User: Which surface does this 69-residue minibinder cover on its target, a YchJ-like middle NTF2-like domain-containing protein from Campylobacterota?

Target: MKCYCKSGLDFSECCEPILRVQKPATTALSLMRSRYSAYCLGDVNYLQATTHDHTWSDEELKFIQDWADNSLWQHLEIIESSDDIVEFKAYYIFDHVQHLHHERSTFIKINDMYKYVDGEIYEDKVKFTNNQKCICGSGVKYKRCCLPKLKK

Starting binder: DLEALLRALFRSGLGRMAYLFLRDRFREKFGRDADDDDNEEAFREYLIRNMRRIYRAMGMPAQFERFVR

Predicted starting complex, target first:
């Protein structure tokens, strides 16, 4: 199956070995992609393990789990990447509303392991309509693609 | 002012979801409707405290502080 992170690679050749801790993420970008895949899978333990200098409380873990589980992750677009910076746009649906998460994230490498540090959020002017082609890349309108996949 | 805070939070999916999550927890924990005008100040204080924690957990503490300064 194609990787959740939208790299175009198979999951087994992209994020899966990193999520299973069989290979290190060798770049900030590969860590970021693996964290996006973790959101898609609801793997909040991976998200906690790859976050620098913060241990989530049970309540924080529940919030992040709920976000991952109740969102339909449509698309990931990489704007820029470097040794310690990744800027990306993540498109997702929560509570039947399409959202854009545009972040410039900072990463750090400690003991040959990349970890997420923090990020700056950008507010983009984006208009979503049910009749637009779906951002997931299916080639059909949102109302005939991702909208029907949402549970009541 | 609570109305201005909510308006800022609802510009993003994170803010919207964090609000819904915390409103439901406030209702469960304190047995009160979070939208009730009689409880507005108590809910506002609960919201600010817990939103700050959530934004810090998500790696965005500066984002939340811009909402409340």

Reply: It covers a helical stretch of the target bearing Glu59, Lys62, Phe63 and Trp67, along with strand residues such as Phe94, Tyr116 and Ile121. The binder meets them mainly through its second and third helices and the loop after the third. All structures and binding effects here come from computation, not measurement. Each design is compared with the reference, the best design so far.

User: Binder Phe21 rests against the target's Glu59, Lys62 and Phe63. Can I mutate phenylalanine 21 to serine without worrying about losing binding?

Reply: No, binding is predicted to drop, and the model finds no reliable placement for the binder. Serine is probably too small to cover that surface as the ring does. The starting design remains the reference.

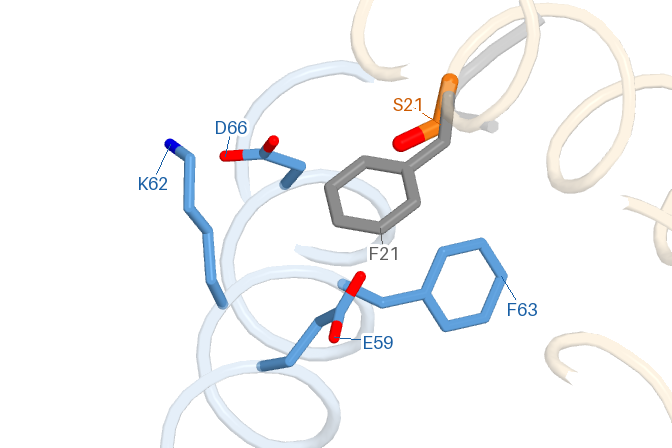
Phenylalanine 21 to serine, overlaid on the earlier pose near target Glu59, Lys62, Phe63 and Asp66, with the old side chain gray, the new one orange and target residues blue. Throughout, dashed lines are the polar contacts of just the one model drawn; only those that persist from model to model count as bonds in the text.

User: Met17 touches target Trp67 and Phe94, while Phe26 has no lasting contact. Is binding gained or reduced with methionine 17 to phenylalanine plus phenylalanine 26 to tyrosine?

Reply: Gained, by a large predicted margin, so both mutations enter the reference. Phe17 keeps the old partners and adds target Phe63 and Asp66, while Tyr26 stays off the interface. A ring plausibly fills this aromatic patch better than methionine, though the paired mutations can't be credited separately.

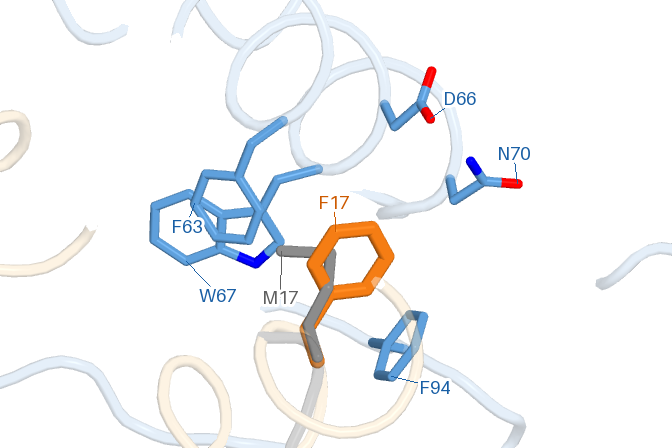
Methionine 17 to phenylalanine, with target Phe63, Asp66, Trp67, Asn70 and Phe94.

User: Could phenylalanine 21 to tryptophan, at the position against target Glu59, Lys62 and Phe63, give a tighter hold?

Reply: Yes, the modelled hold is tighter, and this becomes the reference. Trp21 retains those neighbours and also reaches target Asp66, forming a hydrogen bond. Tryptophan offers a broader ring and an NH donor, which likely suits this partly charged surface.

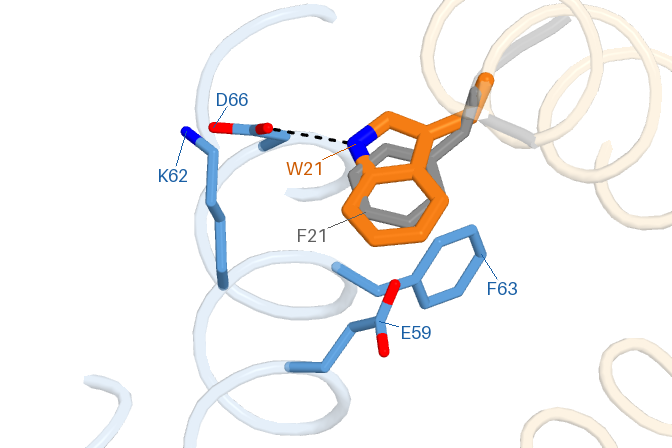
Phenylalanine 21 to tryptophan, with target Glu59, Lys62, Phe63 and Asp66.

User: Ala18 sits against target Phe63. Would alanine 18 to phenylalanine hurt how the binder sticks?

Reply: Yes, it's predicted to hurt badly, and no dependable binding arrangement emerges. Alanine already reaches the target, so there may be little room for a ring. Ala18 stays.

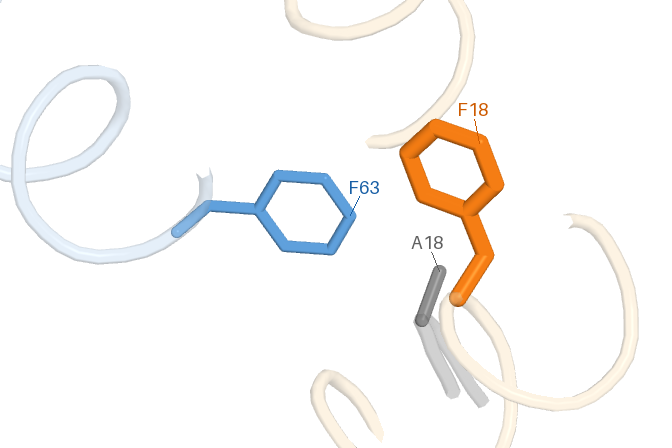
Alanine 18 to phenylalanine, with target Phe63.

User: In the reference, Phe17 nestles among target Phe63, Asp66, Trp67, Asn70 and Phe94. Can I safely order phenylalanine 17 to glutamate?

Reply: No, binding likely drops steeply, and the binder's placement becomes uncertain. Glutamate would put a negative charge among aromatic rings and beside Asp66, which is probably costly. Phe17 is kept.

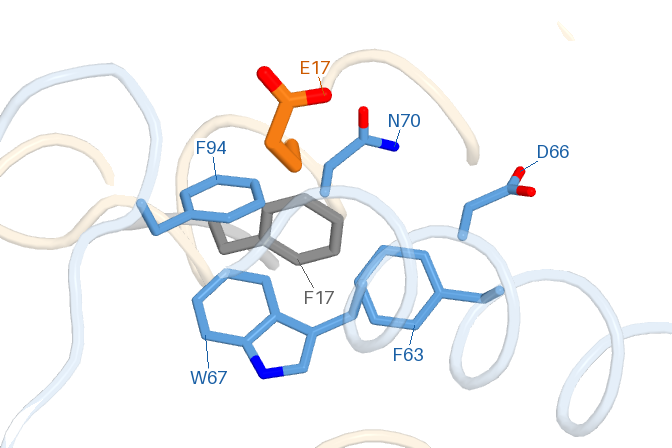
Phenylalanine 17 to glutamate, with target Phe63, Asp66, Trp67, Asn70 and Phe94.

User: Asn50, in the third helix, only grazes target Glu59. Does asparagine 50 to serine gain or lose binding?

Reply: Neither; predicted binding is about the same, so the reference stands. Serine makes no consistent contact, suggesting that the light touch contributes little.

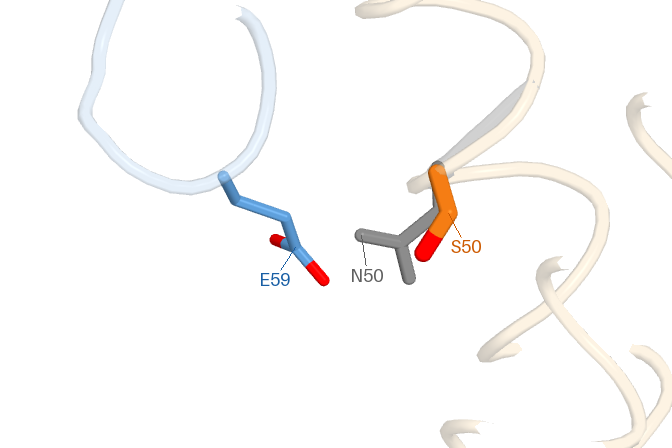
Asparagine 50 to serine, with target Glu59.

User: Binder Arg53 brushes target Glu60, and binder Gln63 brushes target Ile121. Could arginine 53 to methionine with glutamine 63 to glycine tighten the hold?

Reply: No, a looser hold is expected, and neither is kept. Met53 skims target Ser57 and Glu60, while Gly63 loses contact. Binder Ala57 gives up its hydrogen bond to target Trp56, and the backbone bond to target Gly119 shifts from binder Gly59 to Met60. Removing a positive charge near Glu60 or putting flexible glycine in a helix could each be responsible.

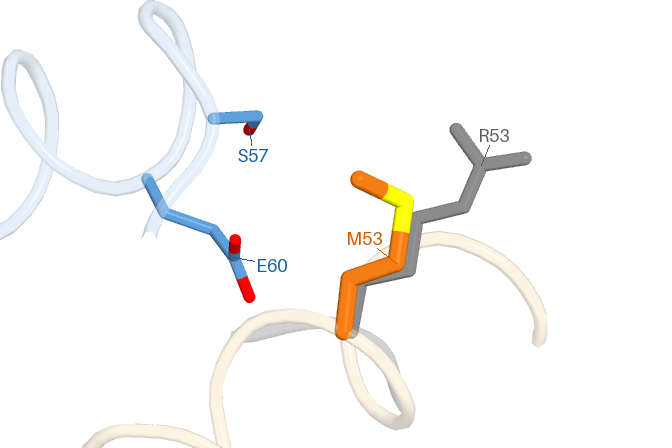
Arginine 53 to methionine, with target Ser57 and Glu60.

User: Would phenylalanine 17 to serine, replacing the ring amid target Phe63, Trp67 and Phe94, hurt binding?

Reply: Yes, predicted binding suffers greatly, so Phe17 stays. Serine still touches Trp67 and Phe94 but loses Phe63, Asp66 and Asn70, and binder Trp21 loses its hydrogen bond to Asp66. Since serine is uncharged, the site seems to need nonpolar bulk as well as the absence of an acid.

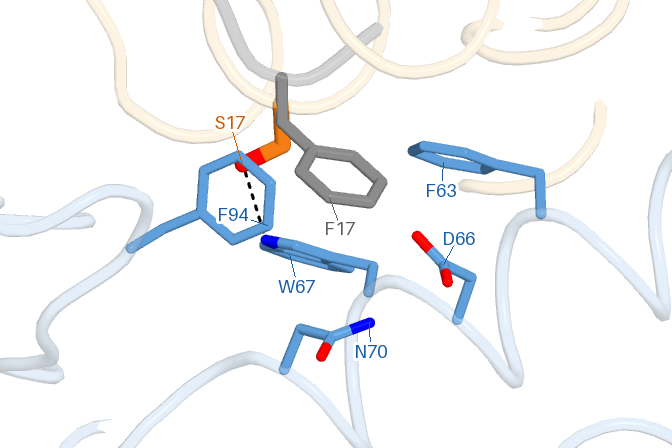
Phenylalanine 17 to serine, with target Phe63, Asp66, Trp67, Asn70 and Phe94.

User: Arg25 pairs with target Glu59 in the starting design, but in the reference it lies near the like-charged target Lys62. Can I order arginine 25 to lysine without losing binding?

Reply: Yes, binding should improve in the model, making this the new reference. Lys25 has no persistent target contact, so it may ease repulsion from Lys62 despite also being positive. Elsewhere, binder Met58 gains target Tyr39 and binder Gly59 hydrogen-bonds to target Tyr116, while Leu20 loses target Phe94 and Ala57 loses its bond to target Trp56.

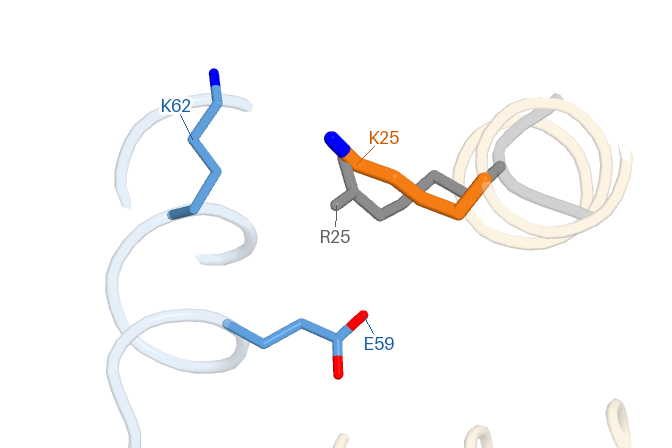
Arginine 25 to lysine, with target Glu59 and Lys62.

User: Ala18 touches target Phe63, and Lys25 sits clear. Is binding gained or reduced with alanine 18 to phenylalanine plus lysine 25 to glutamate?

Reply: Sharply reduced, by the prediction, and both are dropped. Phe18 does contact Phe63 here. Glu25 lies near the negative target Glu59, although binder Lys29 gains a salt bridge to that residue. Crowding and repulsion may both contribute, but Phe18 alone is already very damaging in the earlier model.

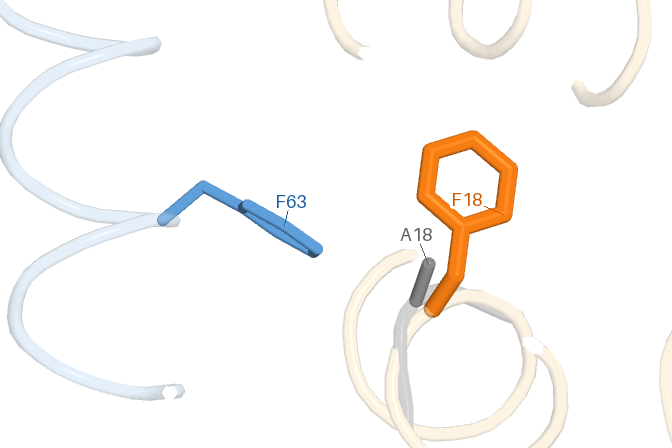
Alanine 18 to phenylalanine, with target Phe63.

User: Neither Asp38, in a loop, nor Asn50 now keeps contact with the target. Could aspartate 38 to arginine with asparagine 50 to serine strengthen the grip?

Reply: No, the computed grip is weaker, so the reference stands. Neither new residue engages the target, yet contacts shift, with binder Gly13 losing its hydrogen bonds to target Tyr92 and His99. Ser50 alone is neutral on an earlier reference, which casts suspicion on Arg38, but no direct contact explains the result.

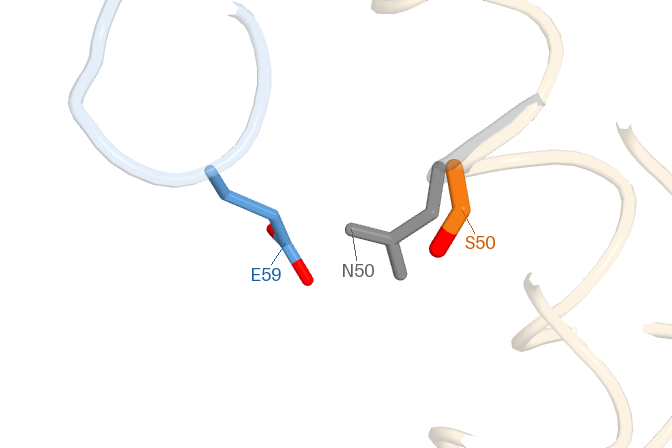
Asparagine 50 to serine, with target Glu59.

User: Phe10, in the first helix, has no regular target partner, and Ala18 meets target Phe63. Would phenylalanine 10 to serine with alanine 18 to phenylalanine do harm?

Reply: Yes, a large loss is predicted, with no trustworthy pose, and neither is adopted. Crowding at position 18 could account for it, so the effect of Ser10 is unknown.

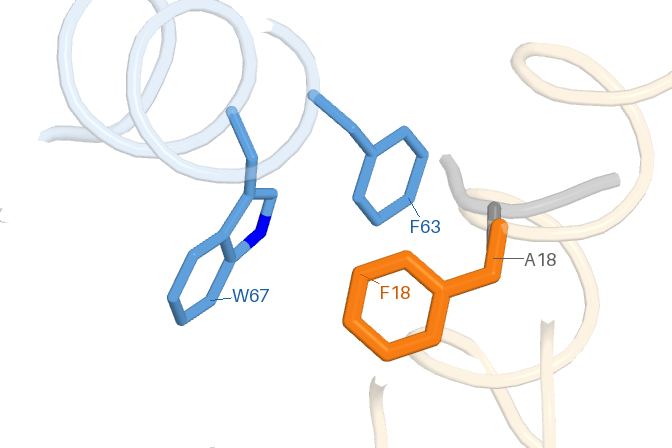
Alanine 18 to phenylalanine, with target Phe63 and Trp67.

User: Leu14 lies against target Phe63 and Trp67, and its backbone bonds to target Tyr92. Can I order leucine 14 to alanine without worry?

Reply: No, binding likely falls a long way, so Leu14 stays. Alanine keeps Trp67 and the backbone bond but no longer reaches Phe63. Binder Arg11 also loses its salt bridge to target Glu123, and Gly13 its bond to Tyr92. Leucine probably fills the space between the two rings and steadies its neighbours.

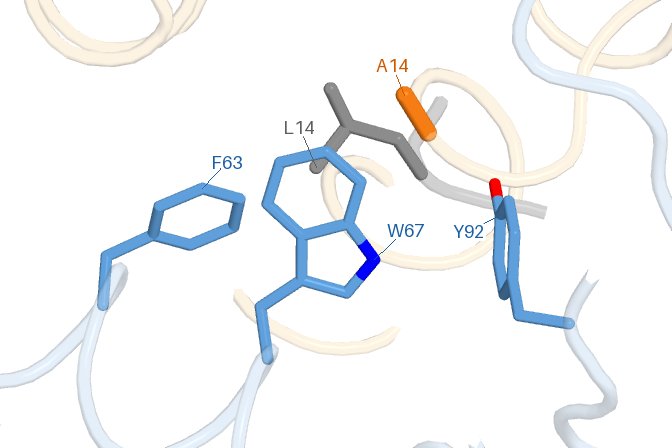
Leucine 14 to alanine, with target Phe63, Trp67 and Tyr92.

User: Ala4 is off the interface, while Gly13's backbone bonds to target Tyr92 and His99. Is binding gained or reduced with alanine 4 to arginine plus glycine 13 to proline?

Reply: Neither; it's essentially unchanged in the prediction, and the reference is retained. Arg4 stays clear. Pro13 presses against target Trp67, Tyr92, Phe94 and His99, but the backbone bonds from positions 13 and 14 disappear. Proline has no backbone NH, and its added packing may simply offset the lost bonds.

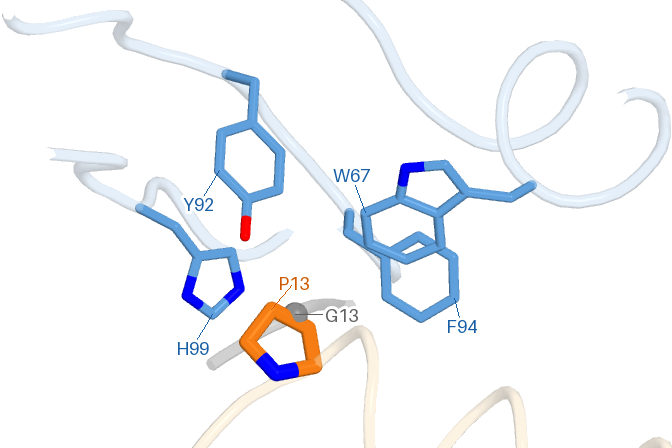
Glycine 13 to proline, with target Trp67, Tyr92, Phe94 and His99.

User: On the current reference, could alanine 18 to phenylalanine alone, facing target Phe63, give a tighter hold?

Reply: No, the predicted hold is far looser, with no convincing placement. Ala18 stays, and the result again suggests a gap too narrow for a ring.

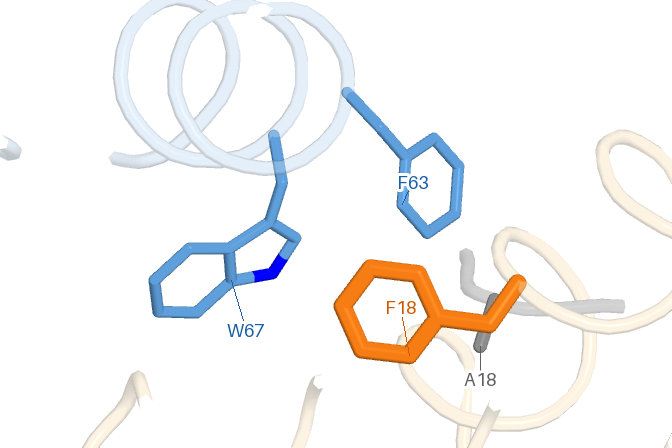
Alanine 18 to phenylalanine, with target Phe63 and Trp67.

User: Gly13 bonds to target Tyr92 and His99, and Leu20 now lacks a steady partner. Would glycine 13 to proline with leucine 20 to glutamate hurt?

Reply: No, the model suggests no real effect, so the reference is unchanged. Pro13 again trades backbone bonds for packing against the same aromatic residues. Glu20 makes no stable contact, and binder Arg16 loses target Phe94 and Asp95. That salt bridge to Asp95 may therefore be dispensable in this setting.

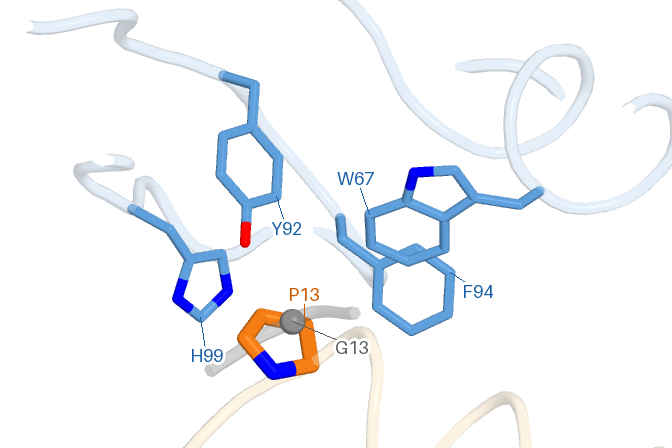
Glycine 13 to proline, with target Trp67, Tyr92, Phe94 and His99.

User: With Lys25 in place, Phe17 still touches target Phe63, Asp66, Trp67, Asn70 and Phe94. Can I order phenylalanine 17 to glutamate on this reference?

Reply: No, binding is expected to drop severely, and the pose is again unresolved. Exchanging the ring for a charge probably undermines the aromatic patch here too, so Phe17 remains.

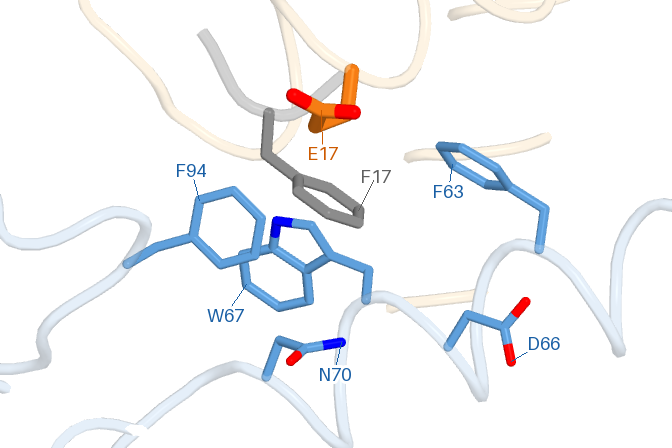
Phenylalanine 17 to glutamate, with target Phe63, Asp66, Trp67, Asn70 and Phe94.

User: Which design comes out best overall?

Reply: The one combining methionine 17 to phenylalanine, phenylalanine 21 to tryptophan, arginine 25 to lysine and phenylalanine 26 to tyrosine. It is predicted to bind far better than the start, with a confidently modelled interface.

Its sequence: DLEALLRALFRSGLGRFAYLWLRDKYREKFGRDADDDDNEEAFREYLIRNMRRIYRAMGMPAQFERFVR

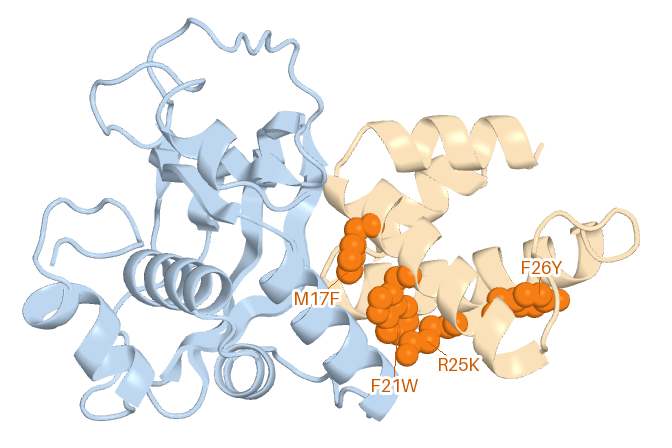
The whole final complex, with the target pale blue, the binder pale orange and side chains that differ from the start as orange spheres.

User: What does this target want from a binder?

Reply: The predictions favor a close nonpolar fit between the binder's second helix and the target's Phe63, Trp67 and Phe94. That means leucine at 14, an aromatic ring at 17, small alanine at 18, and tryptophan at 21, where it can also hydrogen-bond to target Asp66. Lysine is preferred over arginine at 25, and position 13 appears to accept glycine or proline.

Binder Ile54, Ala57, Met58 and Met60 add packing, and binder Gly59 makes backbone bonds to target Tyr116 and Gly119, though no mutation tests these positions.

The predictions argue against shrinking 14, 17 or 21, putting an acid at 17, or placing a bulky ring at 18.